Side-chain requirements for a minibinder against a cytochrome c domain-containing protein

A helical surface that places greasy side chains beside charged ones sets a binder two tasks: it must cover exposed hydrocarbon, and it must offer partners to any polar groups it shields from water. The site examined here, on a cytochrome c domain-containing protein from Alphaproteobacteria, posed this problem with isoleucine, leucine and tyrosine lying close to glutamate, arginine and histidine. All structures and outcomes were computed predictions, and no affinity was measured.

Target sequence: MKMRRVLATIAVLSLAQNRVLAQEMSYGETEFLASCAVCHGEDGKGHGPLAPELVRQPADLTRLSDRNGGDFPYNRVFAVIDGRYTVPGHGNREMPVWGRQFLEQDVKMYGPSGGEILTTERIHELTGYVQSIQR

Starting 70-residue minibinder: MIMTREEFLDELTDYAKEVIDEMKYYKDNGIDKEKFDKDLLFLQFVLPSLKKRNPDAYKYINEIYKEKLV

Predicted structure:
Amino acid sequence: MKMRRVLATIAVLSLAQNRVLAQEMSYGETEFLASCAVCHGEDGKGHGPLAPELVRQPADLTRLSDRNGGDFPYNRVFAVIDGRYTVPGHGNREMPVWGRQFLEQDVKMYGPSGGEILTTERIHELTGYVQSIQR
Amino acid sequence: MIMTREEFLDELTDYAKEVIDEMKYYKDNGIDKEKFDKDLLFLQFVLPSLKKRNPDAYKYINEIYKEKLV
Repeated sequence: MKMRRVLATIAVLSLAQNRVLAQEMSYGETEFLASCAVCHGEDGKGHGPLAPELVRQPADLTRLSDRNGGDFPYNRVFAVIDGRYTVPGHGNREMPVWGRQFLEQDVKMYGPSGGEILTTERIHELTGYVQSIQR
Repeated sequence: MIMTREEFLDELTDYAKEVIDEMKYYKDNGIDKEKFDKDLLFLQFVLPSLKKRNPDAYKYINEIYKEKLV
């Protein structure tokens, strides 16, 4: 009988495991799901719920390394997410200029220097998440 | 002038060290609660990343937080 109350202690350890599992989701994954998945899909394949409303199909983000000879194009992905310094031809992009949107909120919260640092970190985190989902 | 992820890590690390020193200054000289809380939120955002990417800097910042600010 008293041996079965030890099993209740195991249930408490399960609650601690739930905290650890929640802490394993990176900011990059969290921000991707919040900001990107609506168009790119939670799997990143370009079939999110808003994709039918776009003029151009969102890219399949899982194939970027494959389409680049096996090397993830980190700086290009970073620049595309940032959007503040995109090449000509991105002037009518349907994807938000995330560098501007993040900077607006981050400067408001942390001032000009802290805001730019944090905005840059957010975009690196998103770029790293996209890198992590390559097939 | 796009910085690599590693070049940016150095800049992020330096700024986070300035933030923890600023928080210590506020505590030592009478806390400006608004500024202290803003600095705390900044560190809470970047420390998980620093723990993975620059463990020595994380240790330095976290030790100051525990010893001087808690």

In the starting model, the binder's first helix lay along target residues S113, G114, I117, T120, E121 and H124. Its second helix covered the target's Y27, M109, Y110 and L118 and made polar contacts with E121. This design was the initial lead, and each candidate was made from the current lead and compared with it.

1. F42M and F45Q replaced two aromatic residues in the binder's second helix, where F42 had touched target Y110, G114, I117 and L118, and F45 had touched Y27, L118 and R122. Predicted affinity was lower. M42 kept only Y110 and L118, while Q45 merely grazed the surface. The rings probably supplied packing that new contacts elsewhere, from binder L12 to target E121 and binder S49 to target E125, could not replace.

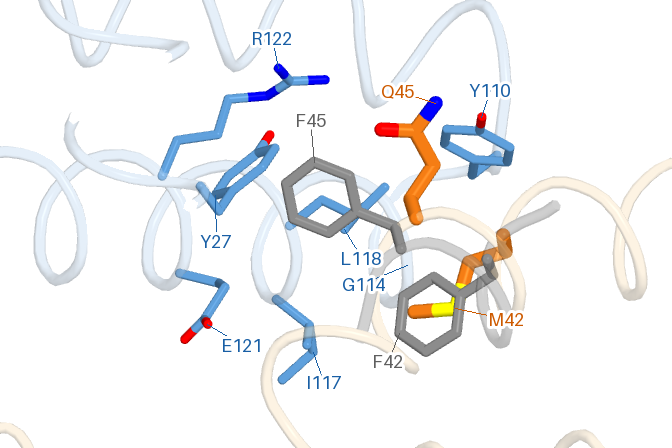
F42M and F45Q are shown near target Y27, Y110, L118 and R122, with old side chains gray, new ones orange and target residues blue. In every panel, a dashed line is a polar contact in that particular model; only those that persist from model to model count as bonds in the text.

2. Y15E was paired with F45I. In the first helix, Y15 had rested against target S113, G114 and I117 and hydrogen-bonded to the G114 backbone, while F45 had covered Y27, L118 and R122. The pair was expected to reduce affinity, and no reliable pose emerged. Lost aromatic surface or a charge near I117 may have been responsible, but the substitutions were not separated.

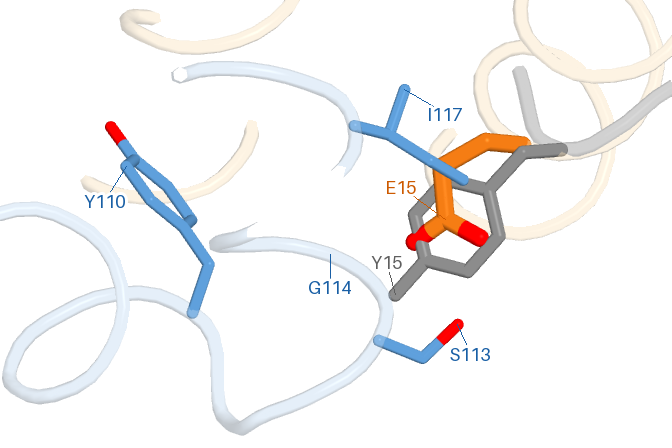
Y15E is shown beside target Y110, S113, G114 and I117.

3. L12A shortened a first-helix leucine that had only brushed target I117 and E121. By the model, this candidate was far less likely to bind. Its placement was uncertain, and such marginal contacts did not explain so large a loss.

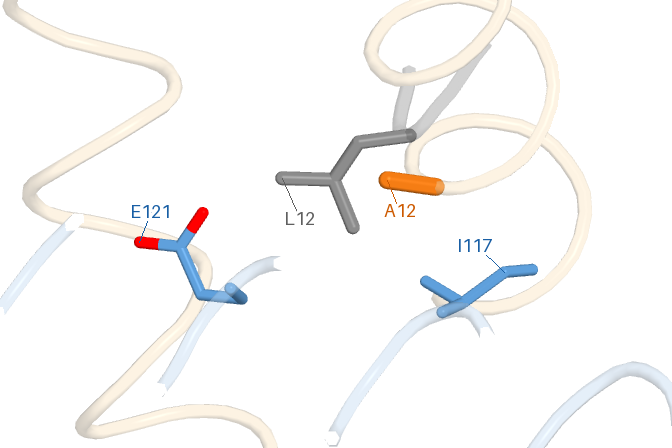
L12A is shown with target I117 and E121.

4. F8Y was combined with L12A in the first helix. F8 had lain against target I117, T120, E121 and H124, and L12 had skimmed I117 and E121. Predicted affinity was much higher, and this candidate became the current lead, carrying both substitutions forward. Y8 kept contact with I117 and T120 and hydrogen-bonded to E121 and the I117 backbone, while A12 settled against I117. The pose shifted: binder K38 gained hydrogen bonds to target M109 and Y110, and binder V46 reached I117, whereas binder R5 and E11 lost their packing against H124 and I117, respectively. Given the result for L12A alone, the added hydroxyl appeared decisive in this background, probably by satisfying polar groups beside the hydrophobic patch. Whether it needed the smaller A12 was untested.

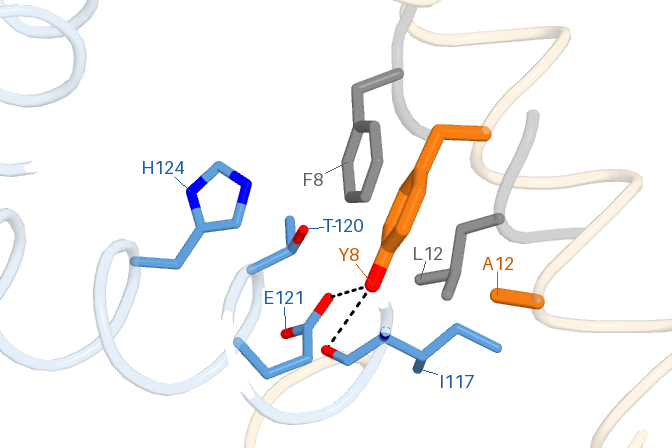
F8Y and L12A are shown with target I117, T120, E121 and H124.

5. K33A removed a second-helix lysine that had no persistent contact with the target. The substitution was expected to reduce affinity sharply, and the binder could not be placed with confidence. Interface contacts offered no explanation.

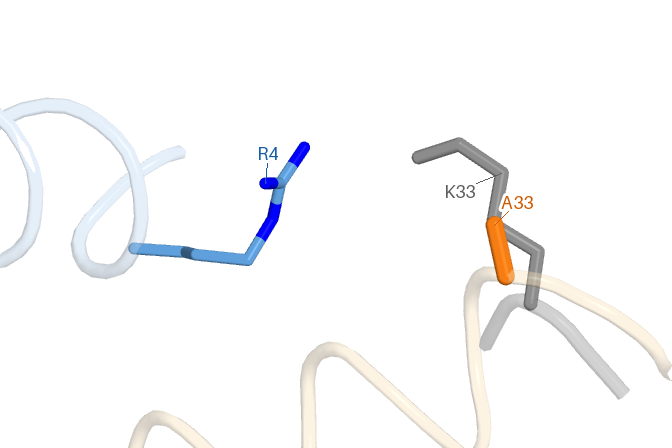
K33A is overlaid on the earlier design's pose, with target R4 drawn.

6. S49K lengthened a second-helix serine that had nestled against target E121 and E125 and hydrogen-bonded to both. Predicted affinity fell steeply, with no dependable pose. Although lysine complements glutamate in charge, it may have been too long for the space that serine occupied.

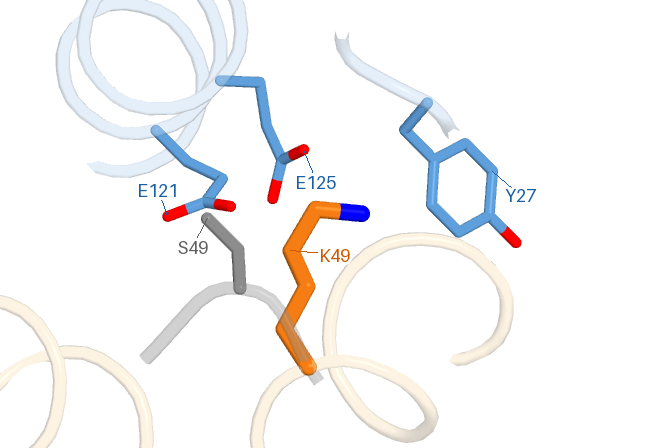
S49K is shown near target Y27, E121 and E125.

7. F42I put a branched aliphatic side chain in place of the ring lying on target Y110, G114 and I117. Binding became much less likely in the model, which found no settled arrangement. Glycine leaves backbone exposed, and a flat ring plausibly covered it better than either isoleucine or the earlier methionine.

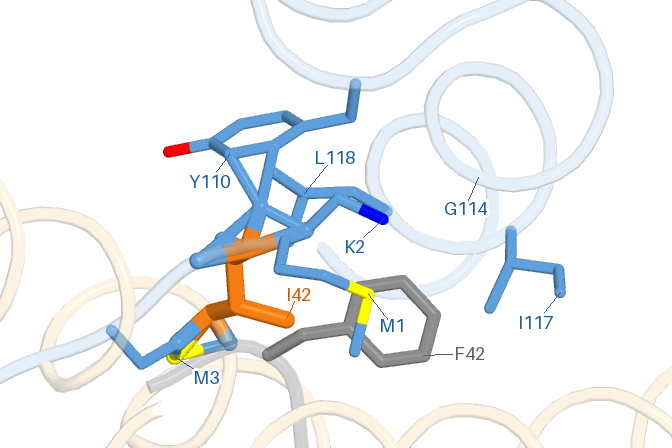
F42I is shown with target residues including Y110, G114, I117 and L118.

8. S49R introduced a guanidinium group where serine had bonded to target E121 and E125. Predicted affinity was far lower, and the pose was unresolved. As with lysine, the added bulk seemed to outweigh any attraction between charges.

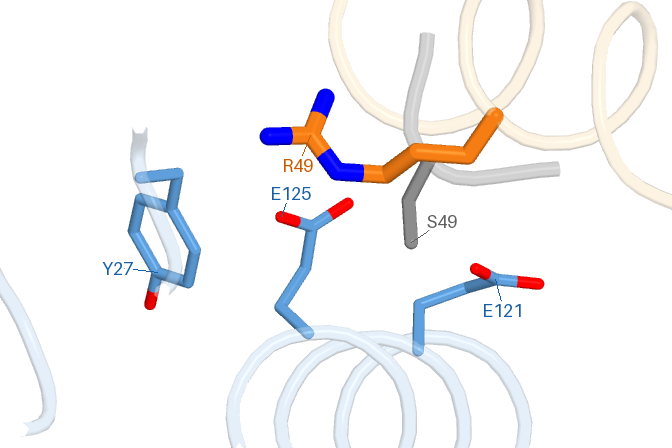
S49R is shown beside target Y27, E121 and E125.

9. S49Q exchanged the same serine, the partner of target E121 and E125, for a neutral amide. A large reduction in affinity was expected, and no reliable complex was obtained. Because glutamine is uncharged and can donate hydrogen bonds, the result pointed to size or geometry as the shared difficulty.

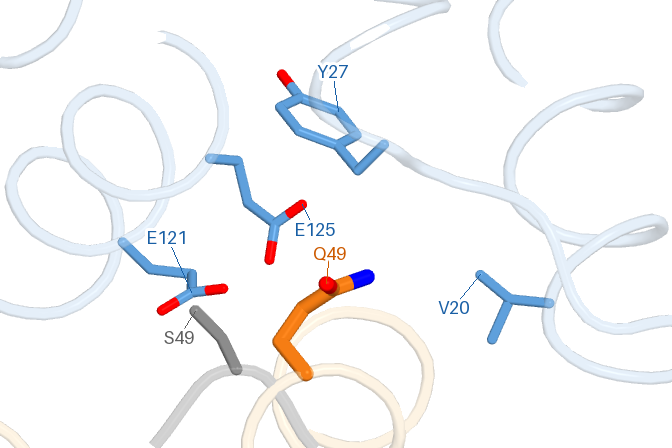
S49Q is shown with target V20, Y27, E121 and E125.

10. D37F placed an aromatic ring at a second-helix position where aspartate had made no stable target contact. The model rated this candidate far less likely to bind and left its orientation uncertain. Contacts did not account for this, although an effect on the binder's own fold or charge was possible.

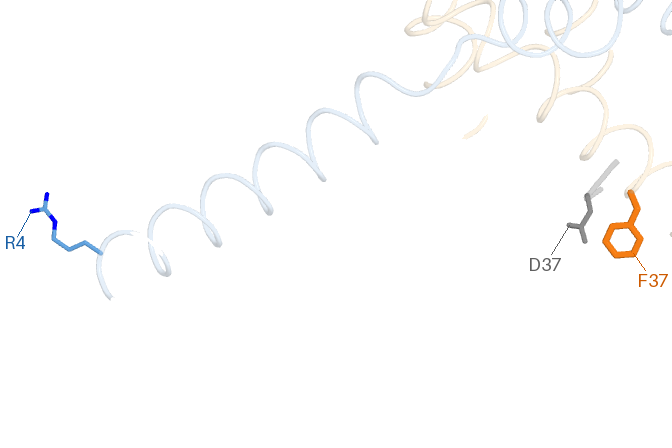
D37F is shown with target R4.

11. Y8L and S49N altered two hydrogen-bond partners of target E121. Y8 had also engaged I117 and T120, and S49 had engaged E125. Predicted affinity dropped greatly, without a trustworthy pose. Leucine lacks the hydroxyl and asparagine is larger than serine, so either substitution could have contributed.

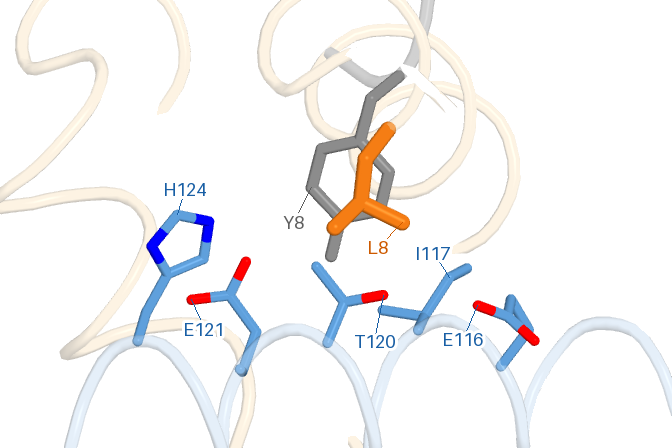
Y8L is overlaid on the earlier design's pose near target E116, I117, T120, E121 and H124.

12. D37S put a small polar residue in place of the aspartate, which had no regular partner on the target. This was expected to reduce affinity substantially, and the binding geometry was undefined. Since serine and phenylalanine fared alike, loss of the carboxylate seemed a likelier cause than added bulk.

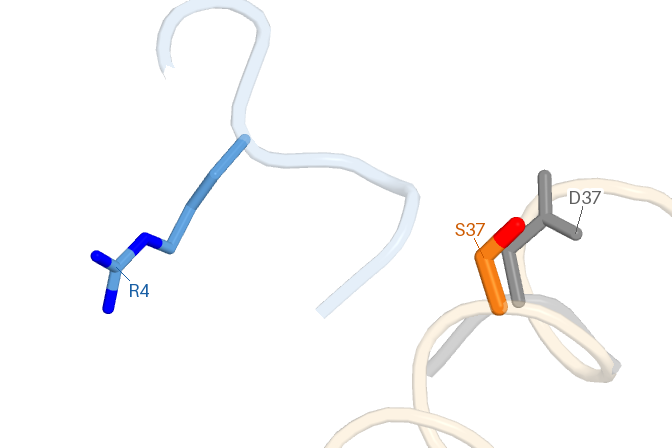
D37S is shown with target R4.

13. M1K and D37Y changed the binder's terminal loop methionine, which had leaned on target Y85, and the same noncontacting aspartate. Predicted affinity was much lower, and no clear pose was found. Removal of D37 could have sufficed, leaving the effect of M1K unknown.

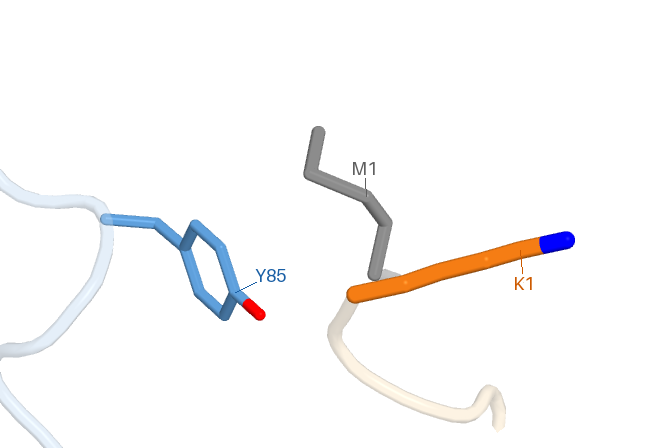
M1K in the binder is shown beside target Y85.

14. E11F replaced a first-helix glutamate that had only glancing contact with target I117. The substitution was expected to enhance affinity and was carried forward in the current lead. F11 packed against S113 and I117, and binder R53 gained contact with target Y74. A nonpolar ring probably suited the exposed isoleucine better than a carboxylate did.

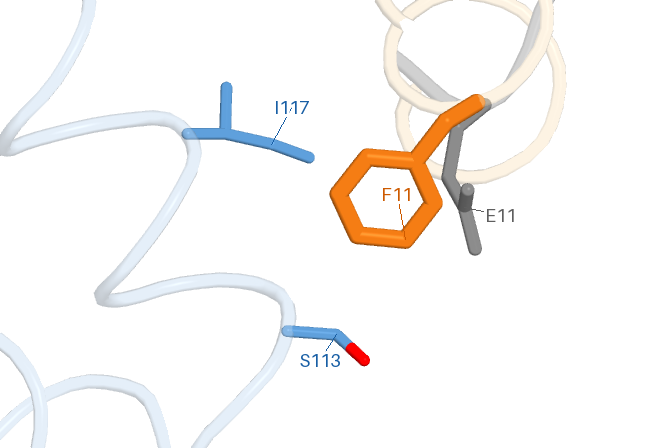
E11F is shown against target S113 and I117.

15. K38L and R53A removed two positive charges from the second helix. K38 had contacted target M109 and Y110, with backbone-mediated hydrogen bonds to both. R53 had rested on Y74, hydrogen-bonded to H124 and formed a salt bridge with E121. By the model, binding was far less likely, and no pose was dependable. Polar anchors at both ends of the site were presumably lost, but their separate contributions were unresolved.

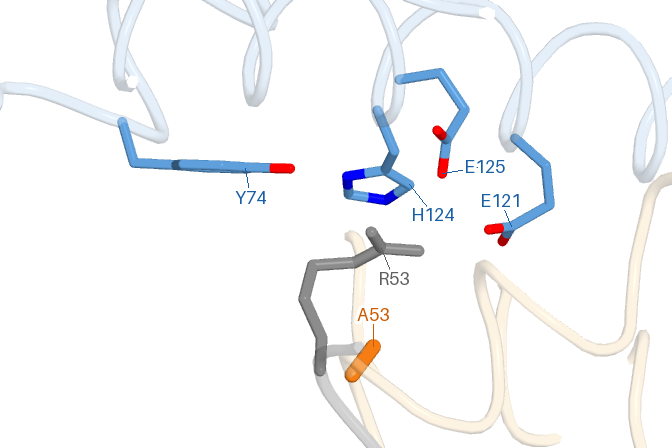
R53A is overlaid on the earlier design's pose near target Y74, E121, H124 and E125.

16. Q44F replaced a second-helix glutamine that had no lasting target contact. Predicted affinity was lower. F44 likewise found no partner, so contacts did not explain the decline, though an uncovered hydrophobic ring may have been unfavorable.

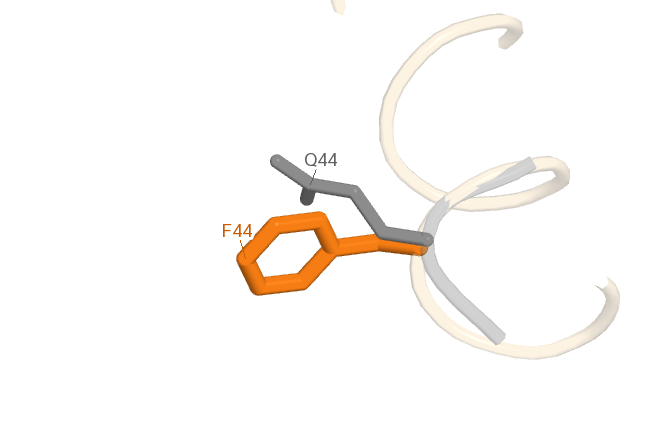
Q44F is shown with no target residue close enough to be drawn.

17. Y15F removed the hydroxyl from the ring lying against target S113, G114 and I117. Predicted affinity was essentially unchanged, and the current lead was retained. F15 preserved those contacts, although binder R53 lost its contact with target Y74. The ring therefore appeared to matter more than the hydroxyl in this pose.

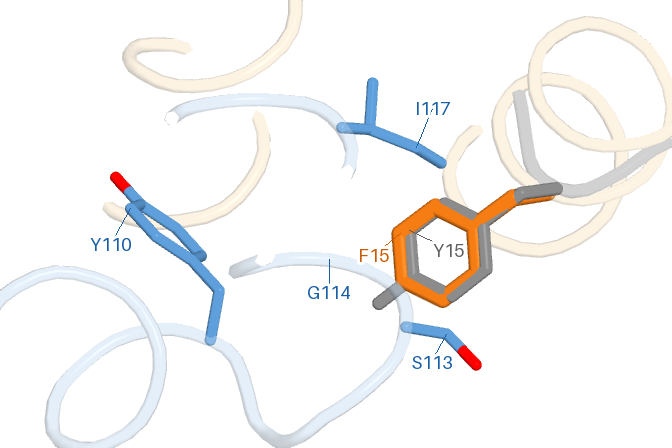
Y15F is shown with target Y110, S113, G114 and I117.

The best design overall was candidate 14, which carried F8Y, E11F and L12A. Its interface was modelled with confidence, and its predicted affinity was much higher than that of the starting design.

Final sequence: MIMTREEYLDFATDYAKEVIDEMKYYKDNGIDKEKFDKDLLFLQFVLPSLKKRNPDAYKYINEIYKEKLV

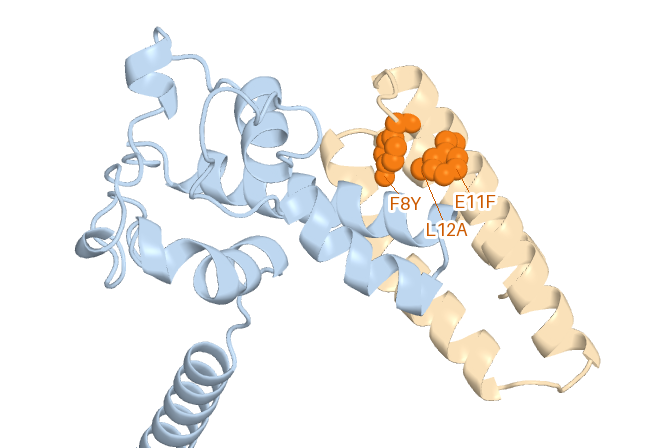
The final complex is shown with the target pale blue, the binder pale orange and the side chains that differ from the start as orange spheres.

Taken together, the predictions favored aromatic cover over the target's hydrophobic patch and closely fitted polar groups at its glutamates. Rings at binder positions 11, 15 and 42 surrounded target I117, with either tyrosine or phenylalanine acceptable at 15, while F45 covered target Y27 and L118. Target E121 was best served by tyrosine at 8, a small serine at 49 and arginine at 53, with binder S49 and K52 also engaging E125. Binder K38 held the M109 and Y110 edge, although it was tested only together with R53, and alanine at 12 was favored only alongside Y8. The predictions argued against longer side chains at 49, nonaromatic replacements at 42 and probably 45, phenylalanine at the noncontacting position 44, and removal of binder K33 or D37, whose importance the contacts left unexplained.